# Reading a nanobody interface with a bacterial CENP-V/GFA domain-containing protein

The starting design is a 118-residue nanobody (VHH) that lies against its target, a bacterial CENP-V/GFA domain-containing protein, using both its framework and its three CDR loops.

Target sequence: MAKKHTARCACGTVTFAFDTDPDFIAVCHCLDCKKASGGEAATWFGIPEDDFTLTGGRTSAFSYVADSGQTLDRNFCPQCGARLYTSNLQSFPGLVFVQLGSLDDPSFITPKLEMYVKRRLPWVTPLDMPQFEAMPD

Starting design: EVQLVESGGGVVQPGRSLRLSCAASGFTLSDNSYHWVRQAPGKGLEWIGNIFGGGITLYNPSLKSLVTISRDDSTNTLYLQMNSLRAEDTAIYYCARADEEGLGLDYWGKGTLVTVSS

A model of the two together, with the target as the first chain:
Amino acid sequence: MAKKHTARCACGTVTFAFDTDPDFIAVCHCLDCKKASGGEAATWFGIPEDDFTLTGGRTSAFSYVADSGQTLDRNFCPQCGARLYTSNLQSFPGLVFVQLGSLDDPSFITPKLEMYVKRRLPWVTPLDMPQFEAMPD
Amino acid sequence: EVQLVESGGGVVQPGRSLRLSCAASGFTLSDNSYHWVRQAPGKGLEWIGNIFGGGITLYNPSLKSLVTISRDDSTNTLYLQMNSLRAEDTAIYYCARADEEGLGLDYWGKGTLVTVSS
Repeated sequence: MAKKHTARCACGTVTFAFDTDPDFIAVCHCLDCKKASGGEAATWFGIPEDDFTLTGGRTSAFSYVADSGQTLDRNFCPQCGARLYTSNLQSFPGLVFVQLGSLDDPSFITPKLEMYVKRRLPWVTPLDMPQFEAMPD
Repeated sequence: EVQLVESGGGVVQPGRSLRLSCAASGFTLSDNSYHWVRQAPGKGLEWIGNIFGGGITLYNPSLKSLVTISRDDSTNTLYLQMNSLRAEDTAIYYCARADEEGLGLDYWGKGTLVTVSS
């Protein structure tokens, strides 16, 4: 059976798919997310790892050690550099977090919260949803 | 000393419901986010969901229809309500507090075992 949702990098070499409609959908303004996305923020969502299916190509990973000492892997296309998903997050075991921009059709995604709003750029208007100054705590 | 203590585990029949508790001591819940995580025998950890300081809950999509996380700040306690339990829900269930960055979990309980068995 074909998966409900499909994603790919900019050059089309890496493709992946999943059936899950995600629940944890966030806009994050932290510096790490800005650097990971190349934008003023990053929109990402969590899906179960065992529903995540790489359907074409291979990713490379940049392994990052957060200030907490946790390792996480930022996966990207080695051909075009597109940033696709993050894996190995210890706070969310069994999930991978997909960057919104990798989706073939992102229109089903609506964020539920904004995080690290203390780092929102001054020209960016807050969305009408819960706002957290840092990671929700 | 900061502690999280899970309770409410035990043997339960398939199809039944169970509510787990996570009592916090040495701090108040009000400012942190909290996670429920489980580990089935021979499997890796599985994230169930979390609850934020404002009461917003987020769930593992594969479990969302079966679980509800809540908190009671007056008793300094978190809850995990599980419904329609199946044999595959047999696991050790942990509550944990998110670290300051939110990328990790810095305090864990010892866990409470739930066995779903007929």

All structures and binding effects described here come from computation, not measurement. Numbering runs sequentially along each chain, without an antibody scheme. Target residues are labelled as such, and all others belong to the nanobody.

Framework W47 rests against target F24, F92, P93 and L95, with V37 and L45 also meeting target P93. In CDR2, F52 covers target L113, F132 and P136. Framework K64 forms a salt bridge with target D23, while H35 and the CDR3 backbone hydrogen-bond to target S91. Each variant is built on the best design so far and compared with it.

## D31R/N50Y/I56M

In CDR1, D31 grazes target D137. In CDR2, N50 brushes target F24 and F92, and I56 rests on target P130 and F132. Is this variant expected to be a better, worse or equivalent binder?

Prediction: A far worse binder.

No reliable pose emerges, so contacts cannot explain the loss. Tyrosine might crowd the target's aromatic residues, but any of the substitutions could be responsible.

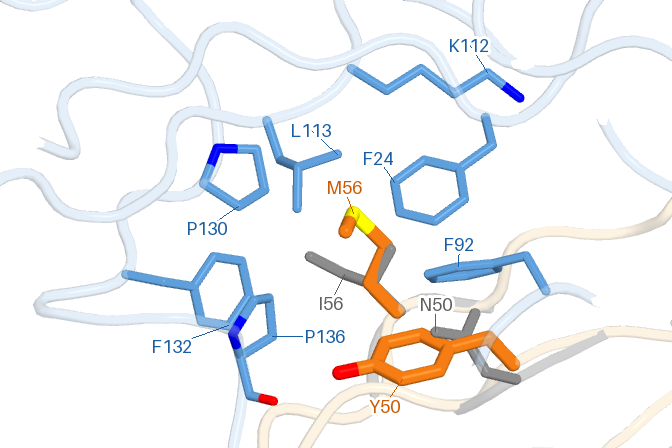
I56M and N50Y, overlaid on the earlier pose near target F24, F92, P130 and F132, with old side chains gray, new ones orange and target residues blue. The close-ups each come from a single predicted structure, whose polar contacts are dashed; the text counts only contacts that most of the models share.

## G102R

G102 in CDR3 hydrogen-bonds through its backbone to target S91. Does predicted binding go up, go down or stay flat with arginine here?

Prediction: Down.

The variant cannot be placed with confidence. A long, positively charged side chain may be hard to accommodate in this part of the loop.

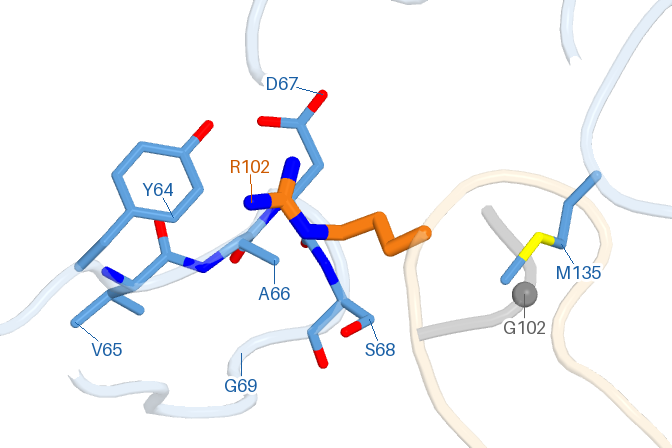
G102R, overlaid on the earlier pose near target A66, D67 and S68.

## D99Y

D99 in CDR3 hydrogen-bonds to target S68. Is tyrosine likely to reinforce the interaction?

Prediction: No, it is likely to undermine it severely.

The bound arrangement is uncertain. One inference is that a small acidic side chain suits this polar spot better than a bulky ring.

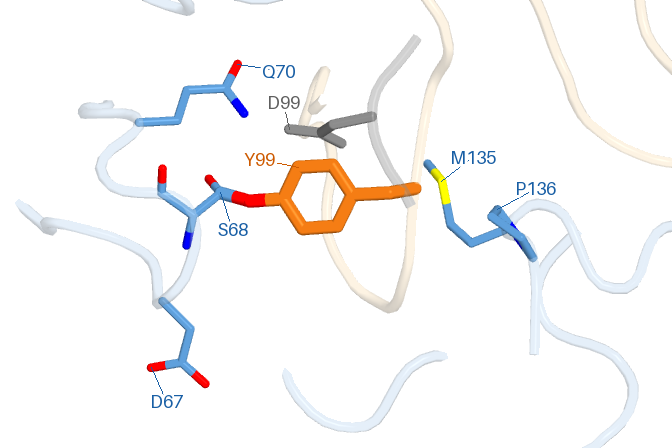
D99Y beside target S68, Q70 and M135.

## I56T/L58K/G102N

I56 contacts target P130 and F132, its CDR2 neighbour L58 lies against target F24 and L113, and G102 bonds to target S91. Should these substitutions make the nanobody stick better?

Prediction: No, they make binding worse.

There is no dependable pose to inspect. Removing two hydrophobic side chains may cost packing, although their effects cannot be separated from that of G102N.

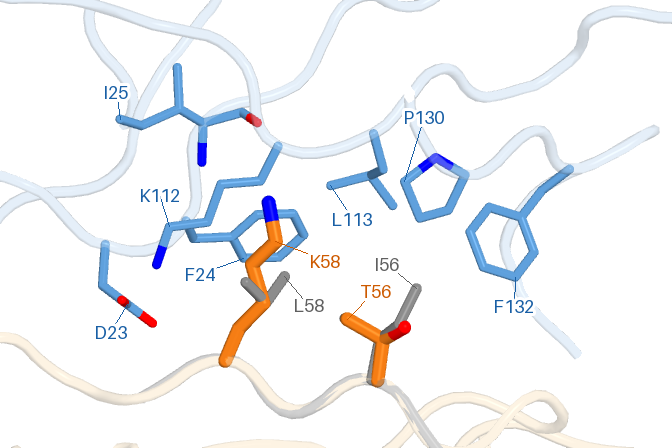
L58K and I56T, overlaid on the earlier pose near target F24, K112, L113 and F132.

## S33R/Y59N/L103P

S33 in CDR1 skims target P136 and D137. The backbone of Y59 in CDR2 bonds to target D23, and that of L103 in CDR3 to target S91. Is the modelled binder better, worse or equivalent?

Prediction: Far worse.

Its placement is unresolved. Proline lacks a backbone NH and restricts loop shape, so it could disrupt bonding to target S91, but the other substitutions may also contribute.

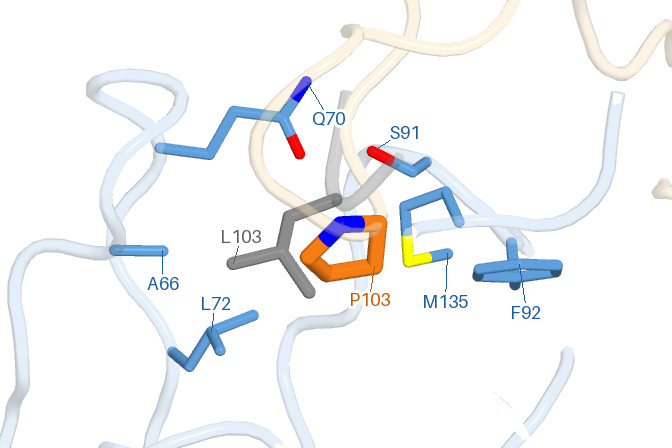
L103P near target Q70, S91 and F92.

## H35I/E101K/G104T

H35 in CDR1 touches target F92 and bonds to the backbone of target S91. In CDR3, E101 bonds to target Y116 and to the backbone of the like-charged target D67, while G104 bonds to target S91. Is computed binding up, down or flat?

Prediction: Sharply down.

No convincing pose is found. Lysine might be expected to relieve repulsion from target D67, but no such benefit shows in this combination.

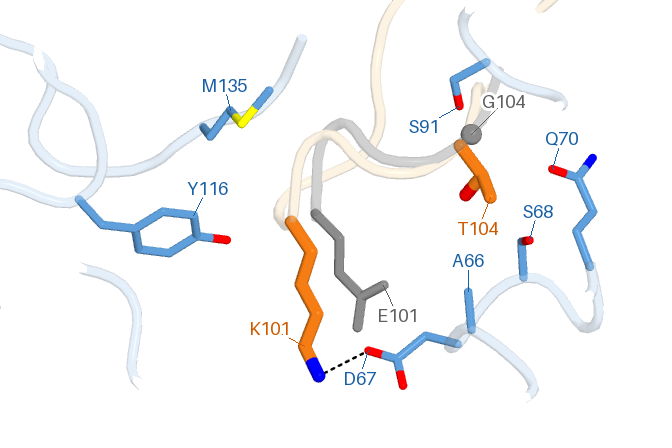
E101K and G104T near target D67, S91 and Y116.

## H35I

Here only H35 changes, beside target S91 and F92. Is isoleucine alone likely to strengthen the interaction?

Prediction: No, it is likely to weaken it greatly.

The pose is again uncertain. H35I could by itself account for the preceding loss, though that does not clear its companions. A branched aliphatic side chain is probably a poor replacement for the flat, polar ring.

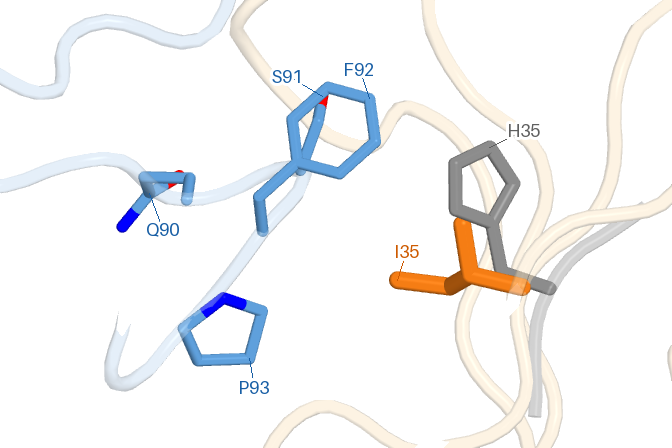
H35I beside target S91, F92 and P93.

## D31T/F52I/G102S

D31 lightly touches target D137, F52 covers target L113, F132 and P136, and G102 bonds to target S91. Would you expect this variant to hold the target better?

Prediction: No, binding stays roughly where it was.

T31 and I52 keep their predecessors' partners, and S102 grazes target D67, S68 and Y116. Positions 35, 102 and 103 each lose a hydrogen bond to target S91. Position 52 may need hydrophobicity more than aromaticity, though opposing effects could be cancelling. The starting design remains the best so far.

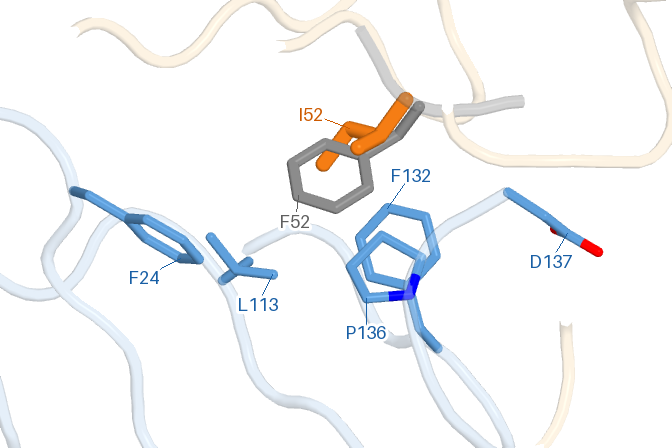
F52I against target L113, F132 and P136.

## L58Q/Y59E/E100M

L58 meets target F24 and L113, the Y59 backbone bonds to target D23, and E100 in CDR3 just reaches target Y116 and M135. Should this be a better, worse or equivalent binder?

Prediction: A much worse binder.

Without a trustworthy pose, the cause stays open. One possibility is repulsion between E59 and target D23.

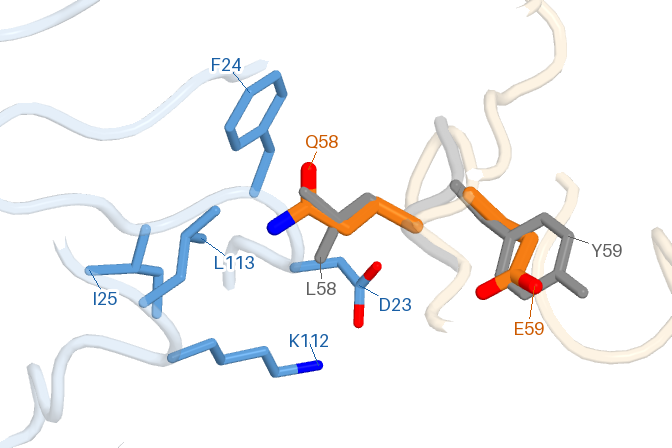
L58Q and Y59E, overlaid on the earlier pose near target D23, F24 and L113.

## S33V

The small, polar S33 makes only glancing contact with target P136 and D137. Does valine send predicted binding up or down, or leave it flat?

Prediction: Up.

V33 settles against target M135. Elsewhere, D31 gains contact with target P136, and L58 with target K112. A compact hydrophobic side chain probably matches methionine better than a hydroxyl does. S33V is carried forward.

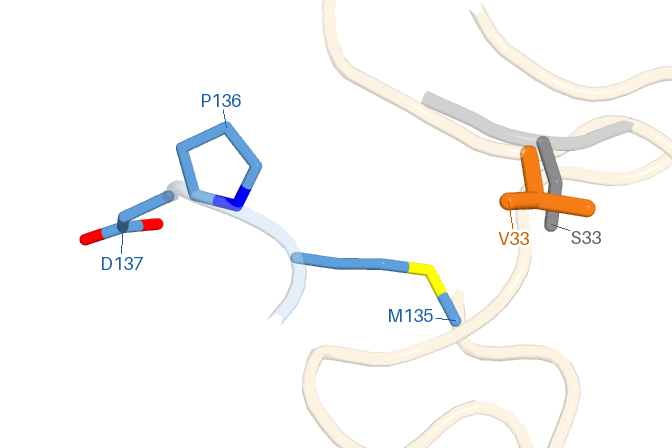
S33V beside target M135, P136 and D137.

## L58I/Y59R/D99T

L58 now contacts target F24, K112 and L113. Y59 still bonds to target D23, while D99 only brushes target S68, Q70 and M135. Are these substitutions likely to reinforce the interaction?

Prediction: No, they are likely to undermine it badly.

No pose is firm enough to explain why. Positions 59 and 99 also changed in earlier losing variants, but neither is isolated here.

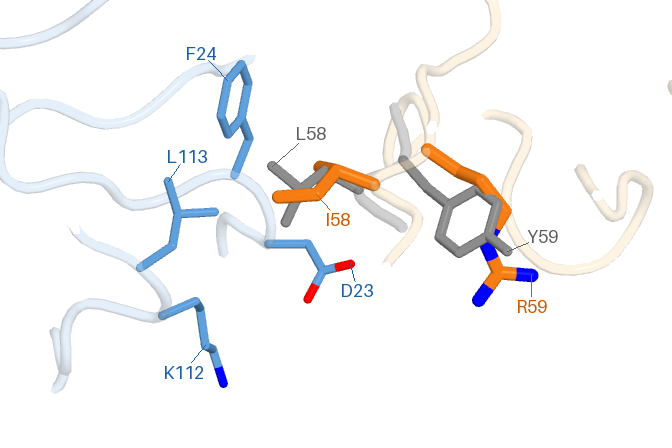
L58I and Y59R near target D23, F24 and K112.

## L58I/L103I/G104N

L58 lies against target F24, K112 and L113. L103 rests on target Q70 and bonds to target S91, and G104 grazes both. Is this variant expected to stick better?

Prediction: No, binding becomes much worse.

N104 bonds to target S68 and S91, but I103 loses its packing against target Q70 and one bond to target S91. I58 no longer presses on target L113, nor W47 on target F24, and E101 gives up contacts with target D67 and S68. The new hydrogen bonds apparently cannot offset these losses.

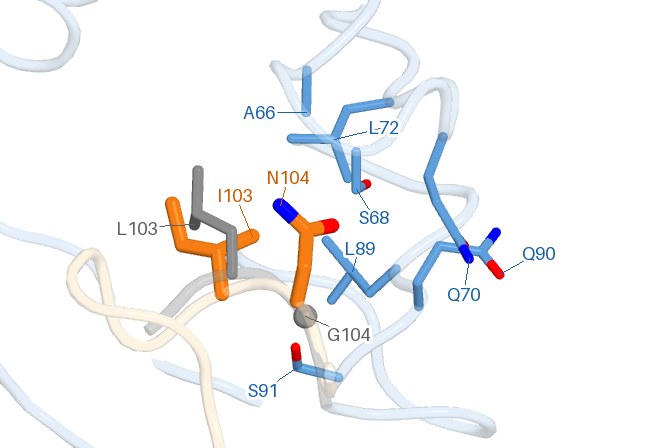
L103I and G104N near target S68, Q70 and S91.

## L58I/E101Y/L103K

L58 and L103 start with the contacts just described. E101 leans on target D67 and S68, bonds to target S68 and Y116, and sits near the negative charges of target D32 and D67. Is the computed binder better, worse or equivalent?

Prediction: Far worse.

I58 contacts target D23, F24 and L113, but Y101 only skims target M135, and K103 scarcely reaches target S68 and Q70. Positions 102 and 103 lose their bonds to target S91, and W47 again loses target F24. Disengagement of CDR3 is a plausible contributor.

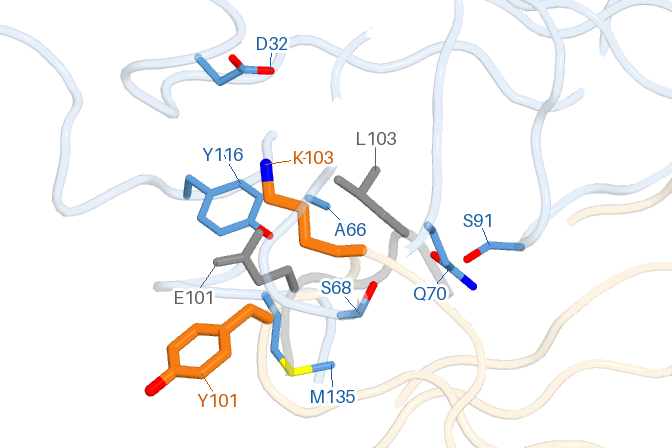
L103K and E101Y near target S68, Q70, S91 and M135.

## N32H/I56L/L103F

N32 in CDR1 brushes target P136, I56 contacts target P130 and F132, and L103 meets target Q70 and S91. Is modelled binding up, down or flat?

Prediction: Up.

F103 keeps the backbone bonds to target S91 and reaches target A66, L72 and L89. L56 lies against target L113 and P130, V33 gains target P136, and H32 has no persistent contact. The ring plausibly buries more hydrophobic surface, although its contribution is not isolated. All three substitutions are carried forward.

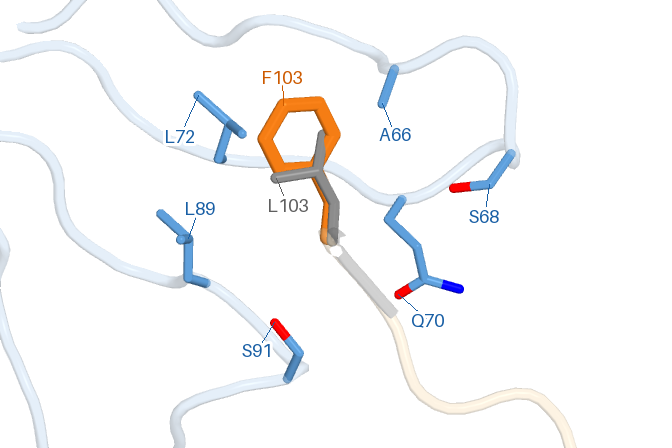
L103F among target A66, L72, L89 and S91.

## H32N/L58N/G102T

H32, which reverts to asparagine, has no steady partner. L58 touches target F24 and K112, and G102 bonds to target S91. Should this combination make the nanobody stick better?

Prediction: Yes, it improves binding.

N58 stays against target F24 and hydrogen-bonds to target K112, as does the T57 backbone. T102 rests on target D67 and S68, while N32 remains unengaged. E100 gains target M135 and F103 gains target F92, though V33, V37 and L56 each shed some packing. Short polar side chains may suit these partly polar sites, but the credit cannot be divided. All three substitutions are kept.

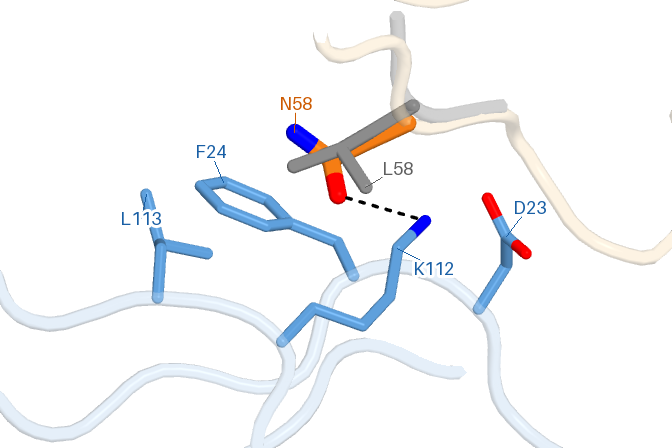
L58N beside target F24 and K112.

## The resulting design: S33V/I56L/L58N/G102T/L103F

This last variant is the best overall, with far better predicted binding than the starting design.

Final sequence: EVQLVESGGGVVQPGRSLRLSCAASGFTLSDNVYHWVRQAPGKGLEWIGNIFGGGLTNYNPSLKSLVTISRDDSTNTLYLQMNSLRAEDTAIYYCARADEETFGLDYWGKGTLVTVSS

Its interface is modelled with confidence. In this final model, F103 lies against target F92, M115 and Y116, so its exact partners are less certain than its largely hydrophobic surroundings.

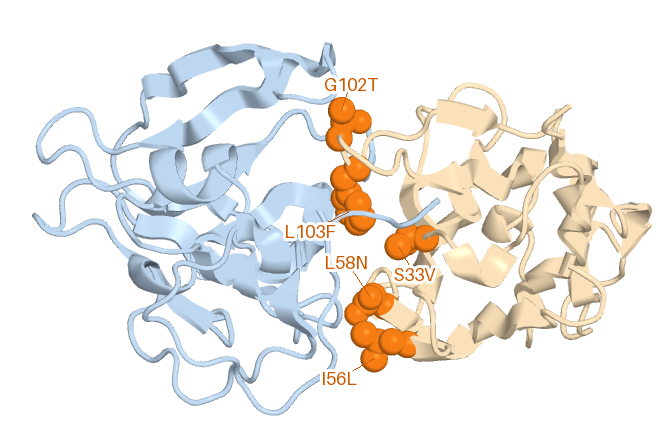
The whole final complex, with the target pale blue, the nanobody pale orange and side chains that differ from the start as orange spheres.

## What this target wants

The predictions favor a hydrophobic core: W47 against target F24, F92, P93 and L95, and nonpolar residues at 52 and 56 against target L113 and F132. They also favor keeping histidine at 35 and placing a compact hydrophobe at 33. L45, P61 and the salt-bridging K64 support the modelled interface, though, like W47, they were never varied.

In combination with other changes, the predictions favor an aromatic ring at 103, a short amide at 58 facing target K112, and threonine at 102 beside target D67 and S68.

They argue most directly against H35I, D99Y and G102R. With less certainty, because the substitutions come in groups, they also discourage isoleucine at 58, proline, isoleucine or lysine at 103, and replacing Y59, E101 or G104.